Nanobody swaps against an insect FKBP domain

The target is the FKBP-type PPIase domain of the 46 kDa FK506-binding nuclear protein from Spodoptera frugiperda.

Target sequence: GKVVMVYYEGRLKQNNKMFDNCVKGPGFKFRLGSKEVISGWDVGIAGMKVGGKRKIVCPPAMAYGAKGSPPVIPPNSTLVFEVDLKNVK

Starting nanobody, numbered sequentially along the chain: EVQLVESGGGLVQAGGSLRLFCAASGFSVRFSTMAWLRQAPGKRREWVALIDIFGDIYYAKSVKDRFTISRDNAKNTVSLQMNSLKPEDTAIYFCAKLTFVSVSQYASWGQGTQVTVSS

Here is the predicted structure of the unmutated complex.
């Protein structure tokens, strides 16, 4: 339930193409465990400490599923994130 | 705070042109996937043009070769040049910043600007 701020880079597993990042400023802010983000993030970021870095692999079921998010995220995409926990409030 | 303000909408005859502008603040358009979406009366909001963080550009089939998205990193703006407009292009047009980590892919968007194309 805590609010966290992260830096991250996201890539498609199948071709390693980066589709999203946040690497400047205060970070991407969300409430952990509250289904504000894809479930792979709520699960994968749980337990991180400030200053921690984690690679999170999100299968389609924990990301955007069979629909994807065209045109950027194809159907049935596994997403790979490098996440850096910058702050907890 | 993330803010997106659309402008440039109006009434135009079929076959005409309009240029839409989106002023962004609170984040850098250079490091973001930016999109234009539209919502016609009684229809779902649909994406029409997108520019990703690498500058790769995508268009919906219905607007390809007629619309051009561009990004000005220095002014922190995104624009949509709309040519050869048709009555079916009538809609409220929204500028959006996308994230691909949120449950909703469209993390923020502005209030929109109305485009009306008369026959």
């Amino acid at each position: 339930g805590k609010v966290v701020m992260v830096y991250y880079e996201g890539r498609l597993k199948q071709n390693n193409k980066m589709f999203d990042n946040c690497v400047k400023g205060p970070g991407f802010k969300f409430r952990l465990g509250s289904k504000e983000v894809i479930s792979g993030w709520d699960v994968g970021i749980a337990g991180m400490k400030v200053g921690g870095k984690r690679k999170i692999v999100c299968p389609p079921a924990m990301a955007y599923g069979a629909k994807g998010s065209p045109p950027v995220i194809p159907p049935n995409s596994t997403l790979v994130f490098e996440v850096d926990l910058k702050n907890v409030k | 705070e993330v803010q997106l303000v659309e402008s440039g909408g109006g009434l135009v005859q079929a076959g005409g042109s309009l240029r839409l502008f989106c002023a962004a603040s609170g984040f850098s358009v250079r490091f973001s996937t930016m999109a234009w979406l539209r919502q016609a009366p009684g229809k779902r909001r649909e994406w029409v043009a997108l520019i990703d963080i690498f500058g790769d550009i995508y268009y919906a089939k219905s607007v390809k070769d007629r619309f051009t998205i561009s990004r000005d990193n220095a002014k922190n703006t995104v624009s949509l040049q709309m040519n050869s407009l048709k009555p079916e292009d009538t809609a409220i047009y929204f500028c959006a910043k996308l994230t691909f980590v949120s449950v909703s892919q469209y993390a923020s968007w502005g209030q929109g600007t109305q485009v009306t194309v008369s026959s």

All structures and binding effects here are model predictions, and experiments might show something different.

1. Is the Y58->R + V101->K design affinity-enhancing, affinity-reducing or neutral compared with the starting nanobody? Prediction: Affinity-reducing. The swaps put positive charges into the binder's CDR2 and CDR3 loops, respectively. Neither nanobody can be placed reliably on the target, so contacts cannot explain the decline, and neither swap can be singled out. The starting sequence remains the template, the best design so far and the one on which the next is built.

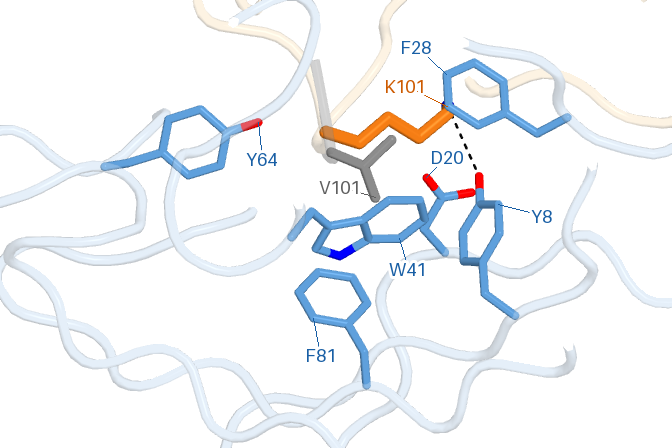
The V101->K swap, with the old side chain in gray, the new one in orange, and target residues Y8, D20, F28, W41, Y64 and F81 in blue. The close-ups each come from a single predicted structure, whose polar contacts are dashed; a bond that most other predictions lack is treated as absent in the text.

2. Should you expect F54->H to boost binding? Prediction: Yes, a large boost is likely. With phenylalanine at this CDR2 position, the binder has no well-defined place on the target. With histidine it has one, in which H54 rests against target K17 and hydrogen-bonds to the backbone of target M18. Histidine keeps a flat ring but adds polar nitrogens, which may anchor the loop in a way phenylalanine cannot. This design becomes the template.

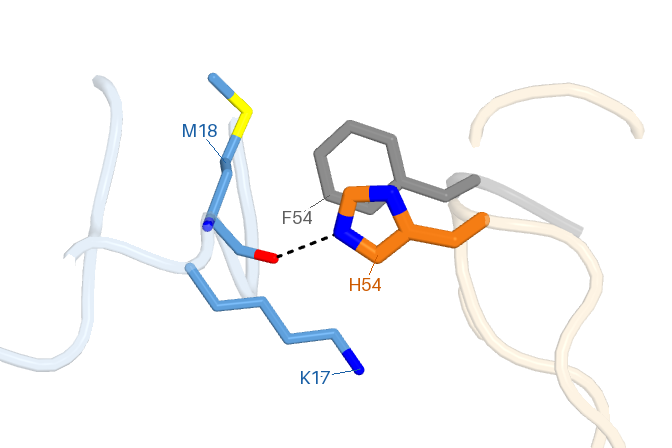
The F54->H swap beside target K17 and M18.

3. Is the T99->K design a weaker or stronger partner for the target than the template? Prediction: Weaker, it appears. In CDR3, T99 only grazes target Y8, D20, F28 and Y64. Lysine lies against target F28, while nearby binder V101 loses its backbone hydrogen bond to target Y64. A long, charged side chain may fit poorly in these largely aromatic surroundings, and it forms no salt bridge with target D20 in compensation. T99 stays.

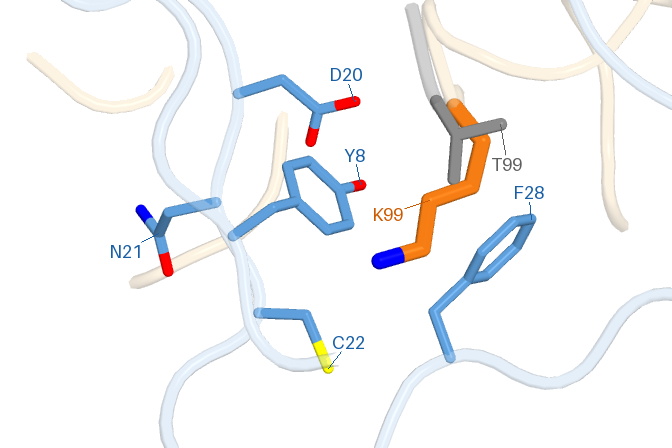
The T99->K swap with target Y8, D20, N21, C22 and F28.

4. Is it true that V101->Y would leave binding unaffected? Prediction: No, binding would drop sharply. The binder's V101, in CDR3, nestles among target Y8, F28, W41 and F81, while its backbone hydrogen-bonds to target Y64 and to the backbone of target I38. With tyrosine, the binder no longer settles into a reliable position. This aromatic pocket probably lacks room for a large ring tipped with a hydroxyl. The template is unchanged.

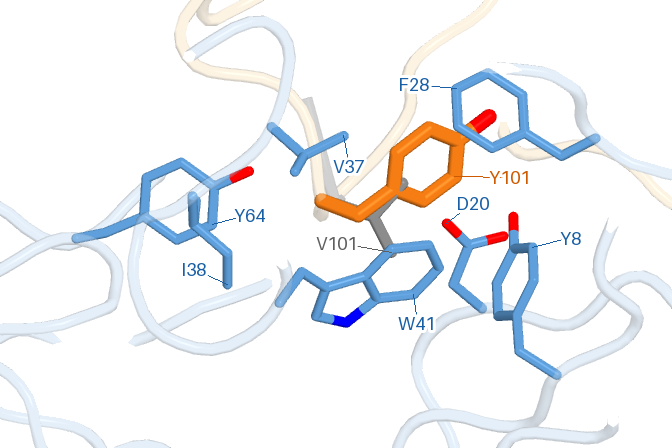
The V101->Y swap amid target residues including Y8, F28, W41 and Y64.

5. Should you prioritize T33->S when choosing which binders to make? Prediction: No, deprioritize it; binding is expected to fall. In CDR1, T33 brushes target F19 and V72, whereas serine keeps only the faint contact with F19. Threonine's extra methyl group may help fill the edge of this hydrophobic patch or steady the loop, though such light contacts offer only a thin explanation. The template keeps T33.

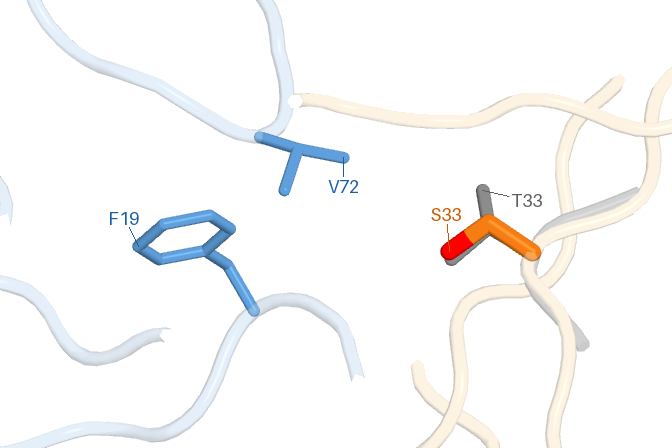
The T33->S swap near target F19 and V72.

6. Would the I53->L design outcompete the template for the target? Prediction: Plausibly not; they look evenly matched. In CDR2, I53 sits against target M18 and F19. Leucine keeps both contacts and also reaches target D20, with no evident benefit. The two side chains are equal in size and similarly hydrophobic, which suggests that this surface accepts either branching pattern. I53 is retained.

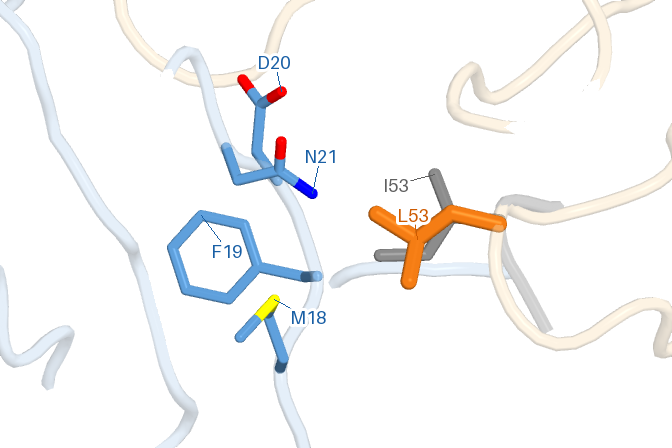
The I53->L swap alongside target M18, F19, D20 and N21.

7. How would you classify T99->K + V101->G: affinity-enhancing, affinity-reducing or neutral? Prediction: Strongly affinity-reducing. Lysine again trades threonine's light contacts for packing against target F28. Glycine preserves the backbone hydrogen bonds to target I38 and Y64 but has no side chain to fill the aromatic pocket. Binder F100 also loses its backbone bond to target Y64 and its contact with target S69. Since T99->K alone costs less, emptying the pocket probably adds to the damage. Neither swap is kept.

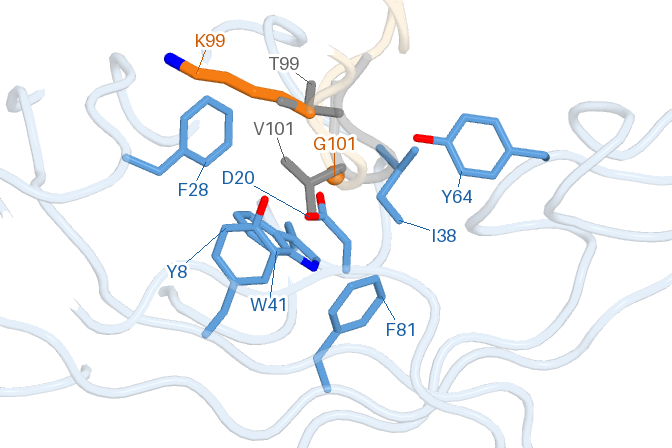
The T99->K + V101->G swaps with target residues including Y8, F28, W41 and F81.

8. Is S102->L likely to boost binding? Prediction: Yes, expect a boost. In CDR3, S102 contributes only a backbone hydrogen bond to target Y64. Leucine keeps that bond and leans on target F28, which binder T99 now packs against too. Covering this aromatic ring seems to outweigh two losses: the backbone bond from binder F100 to target Y64, and the packing of binder V103 against target E36. L102 joins H54 in the new template.

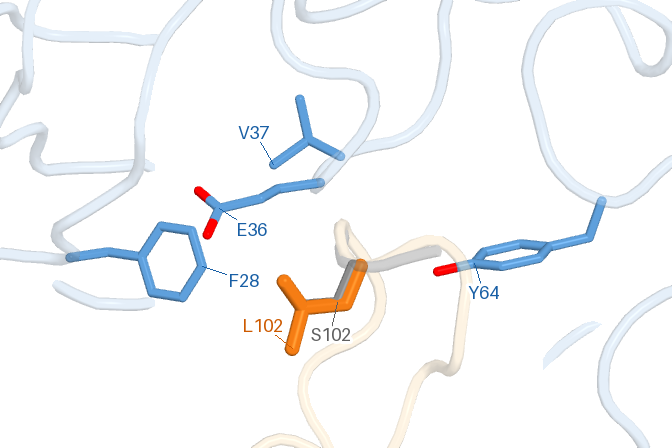
The S102->L swap with target F28, E36, V37 and Y64.

9. Does F100->M make the binder a weaker or stronger partner? Prediction: Much weaker, it appears. In CDR3, F100 contacts target F19, D20, S69, V72 and I73, and its backbone hydrogen-bonds to D20. Methionine keeps all of these except S69. It also gains a backbone bond to target Y64, while binder V101 loses its own. These modest changes hardly account for so large a drop, but a rigid ring may fill this hydrophobic patch better than a flexible chain. F100 stays.

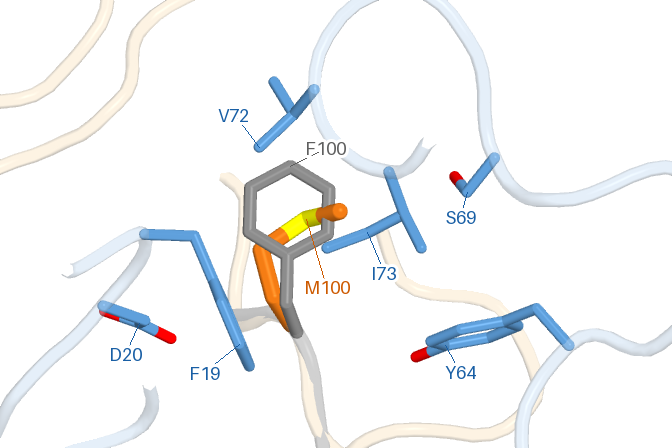
The F100->M swap among target F19, D20, Y64, S69, V72 and I73.

10. Would V101->P leave binding to the target unaffected? Prediction: Yes, essentially unaffected. Proline retains valine's contacts with target Y8, F28 and W41 and the backbone bond with target I38. It no longer reaches target F81, and the bond to target Y64 disappears, consistent with proline's lack of a backbone NH. Meanwhile, binder V103 again packs against target E36. The pocket seems content with either compact, nonpolar side chain. With no clear gain, the template is unchanged.

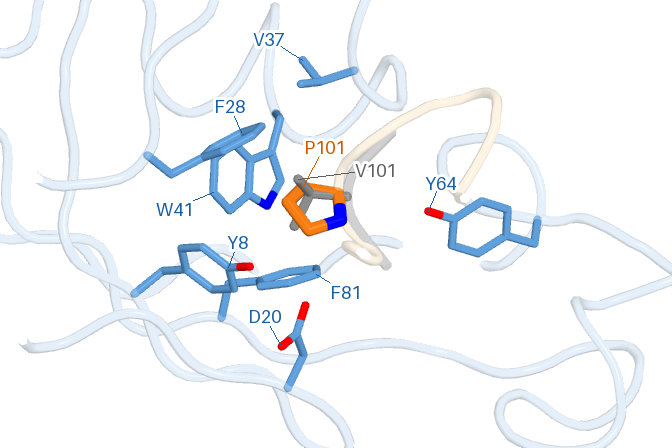
The V101->P swap with target residues including Y8, F28, W41, Y64 and F81.

11. Does F100->I + L102->I deserve priority among binders to make? Prediction: No; computed binding falls steeply. I100 still touches target F19, V72 and I73 and adds a backbone bond to target Y64, but stops packing against target D20 and S69. I102 keeps leucine's contacts. Binder V101 loses its contact with target Y8 and its bond to Y64, although binder V103 gains packing against target E36. Two side chains that branch close to the backbone may distort the loop, but this design cannot separate their effects. Both are set aside.

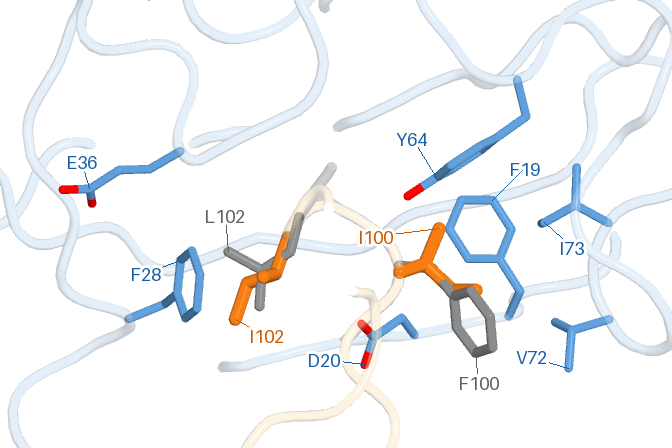
The F100->I + L102->I swaps with target residues including F19, D20, F28, V72 and I73.

12. Would the H54->F design beat the template in competition for the target? Prediction: No, plausibly it would lose by a wide margin. The restored phenylalanine touches target M18 but gives up histidine's hydrogen bond to that residue's backbone and its packing against target K17. Binder I53 also loses contact with target F19, and a new hydrogen bond from binder Y58 to target K17 does not make up the difference. This supports the idea that position 54 needs a polar anchor. H54 stays.

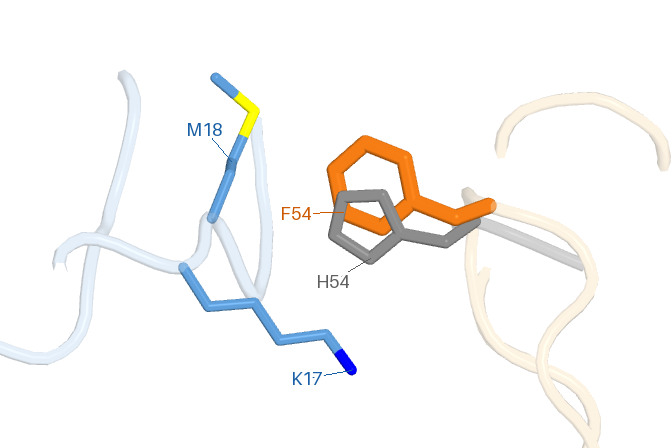
The H54->F swap next to target K17 and M18.

13. Does I53->S enhance affinity, reduce it or leave it alone? Prediction: It reduces affinity greatly. In the current template, I53 covers target M18, F19 and D20. Serine touches only M18 and hydrogen-bonds to its backbone. New contacts appear elsewhere, including a salt bridge from binder D52 to target K17 and a backbone bond from binder F31 to target N21. These polar gains apparently cannot replace the hydrophobic bulk that isoleucine or leucine supplies. The template keeps I53.

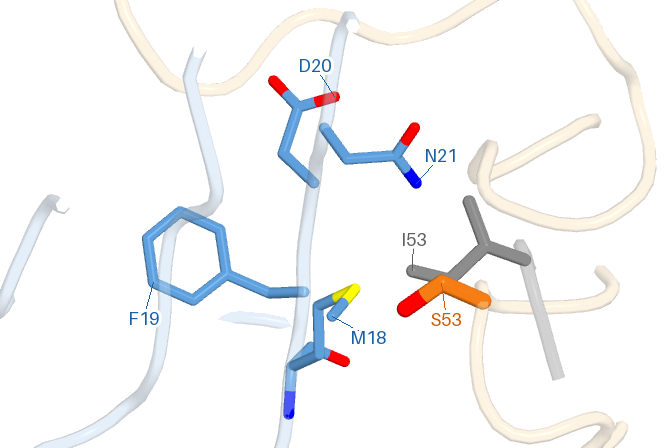
The I53->S swap alongside target M18, F19, D20 and N21.

14. Should you expect L102->I alone to boost binding? Prediction: No, expect a decline. Both residues lie against target F28 and make a backbone hydrogen bond to target Y64, so the contacts do not explain the difference. Isoleucine's earlier branch point may suit the loop less well. The decline is smaller than in design 11, suggesting that F100->I does additional harm there. L102 stays.

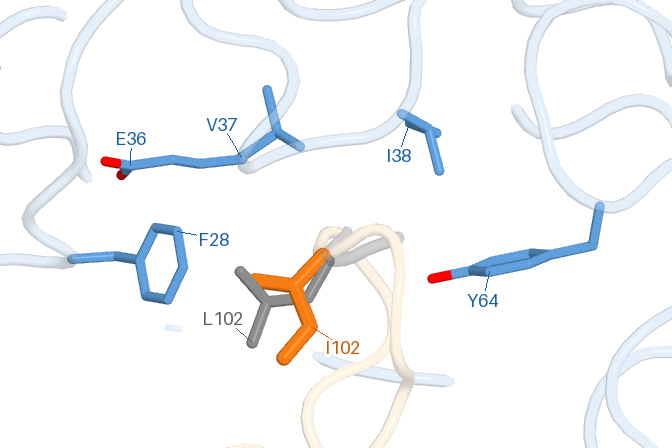
The L102->I swap with target F28, E36, V37, I38 and Y64.

15. Is the V101->W design a weaker or stronger partner for the target? Prediction: Far weaker, it appears. Tryptophan adds a hydrogen bond to target Y8 and contacts with target F30 and V37, but loses valine's contact with target F81 and backbone bond to target Y64. Binder H54 also stops packing against target K17, as does binder L102 against target F28. As with tyrosine, the ring is probably too large, here gaining local contacts at the expense of the wider fit. The swap is dropped.

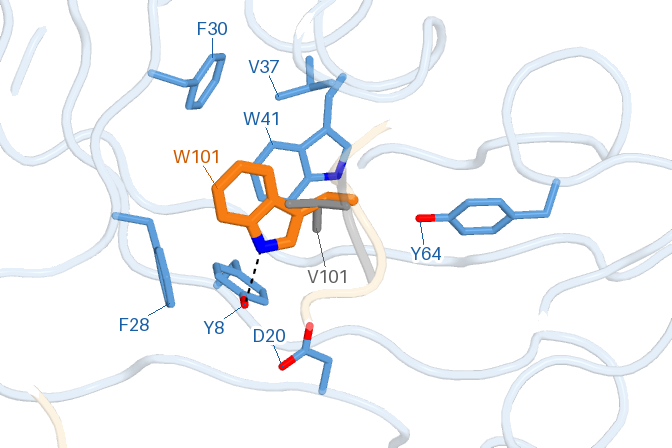
The V101->W swap amid target residues including Y8, F28, F30, V37 and W41.

16. Is it true that V101->P + Q105->P would make no difference to binding? Prediction: No, binding would rise. P101 occupies the aromatic pocket as in design 10. Farther along CDR3, P105 exchanges glutamine's hydrogen bond to target S69 for packing against target Y64. Binder F100 likewise leaves S69 and gains both packing and a backbone bond with Y64, while binder V103 settles against target E36. Because V101->P alone is neutral, the gain probably comes from Q105->P or from the two prolines together, perhaps by stiffening the loop around target Y64. Both swaps enter the template.

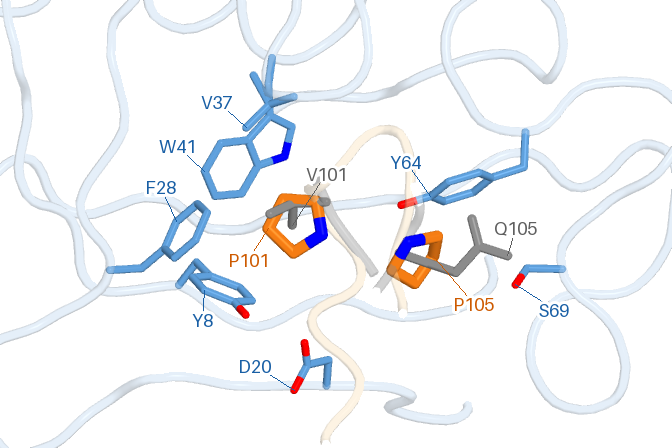
The V101->P + Q105->P swaps with target residues including Y8, F28, W41, Y64 and S69.

17. Should you prioritize making L50->F + V103->D? Prediction: No, deprioritize it; modelled binding falls a long way. In CDR2, F50 touches target P71 and V72 just as leucine does. In CDR3, D103 keeps valine's backbone bond with target E36 and its contact with target V37, but no longer packs against E36. Aspartate may be repelled by that glutamate, or the larger ring at position 50 may crowd the interface. Neither swap is tested alone, so the cause remains open. The template is unchanged.

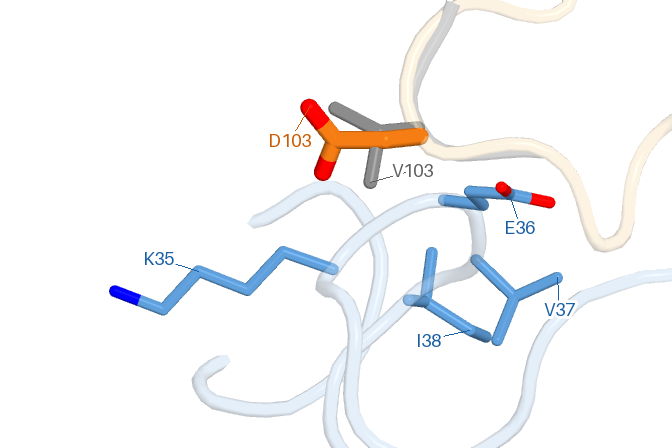
The V103->D swap beside target K35, E36, V37 and I38.

18. Would the H54->N design outcompete the template? Prediction: Plausibly not; the two look about level. Like histidine, asparagine rests against target K17 and hydrogen-bonds to the backbone of target M18. Set beside the phenylalanine results, this suggests that hydrogen bonding matters more here than an aromatic ring. The template keeps H54.

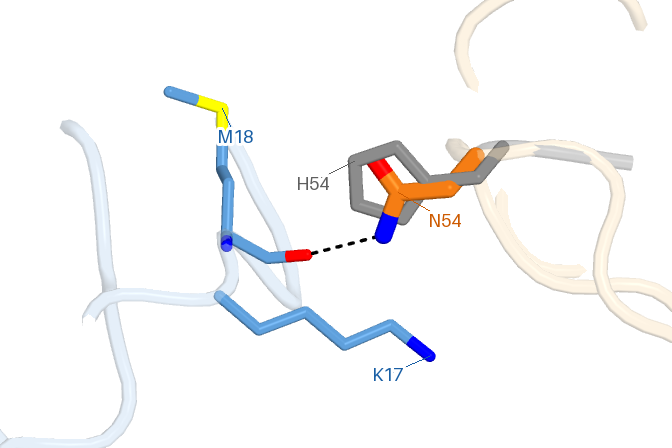
The H54->N swap beside target K17 and M18.

The best design overall is design 16, which carries F54->H + V101->P + S102->L + Q105->P. It has a confidently modelled interface and is predicted to bind far better than the starting nanobody.

Final sequence: EVQLVESGGGLVQAGGSLRLFCAASGFSVRFSTMAWLRQAPGKRREWVALIDIHGDIYYAKSVKDRFTISRDNAKNTVSLQMNSLKPEDTAIYFCAKLTFPLVSPYASWGQGTQVTVSS

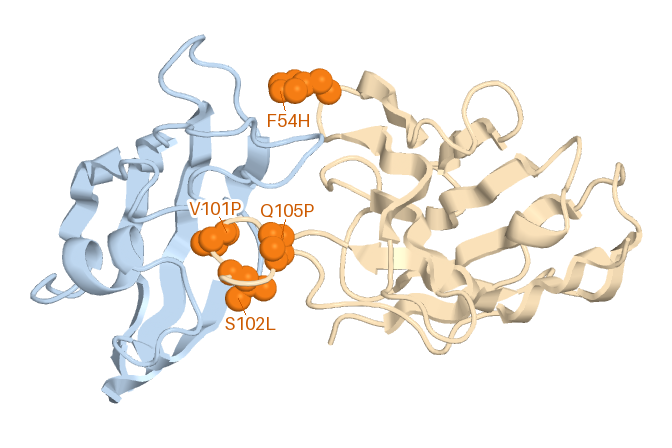
The whole final complex, with the target in pale blue, the binder in pale orange and the side chains that differ from the start as orange spheres.

Against this target, the predictions favor a CDR3 that fits closely against the aromatic pocket and its rim. That means phenylalanine at binder position 100 against target F19, V72 and I73, a compact valine or proline at 101 among target Y8, F28 and W41, and leucine at 102 over target F28. Proline at 105, tested only alongside P101, adds packing against target Y64. The loop's backbone hydrogen-bonds to target D20, E36, I38 and Y64, so its shape probably matters too.

In CDR2, the predictions favor a hydrophobic isoleucine or leucine at 53 against target M18 and F19, and histidine or asparagine at 54 to hydrogen-bond with the target's M18 backbone. Binder D52 and D56 form salt bridges with target K17, and binder W47, L50 and Y58 gather around target P71, though no design isolates their contributions.

The predictions disfavor large rings at binder position 101, methionine at 100, lysine at 99, phenylalanine at 54, serine at 33 or 53, and isoleucine in place of leucine at 102. Glycine at 101 and isoleucine at 100 also look costly, although each is seen only with a second swap. Y58->R + V101->K and L50->F + V103->D are disfavored as pairs, with no verdict on their individual swaps.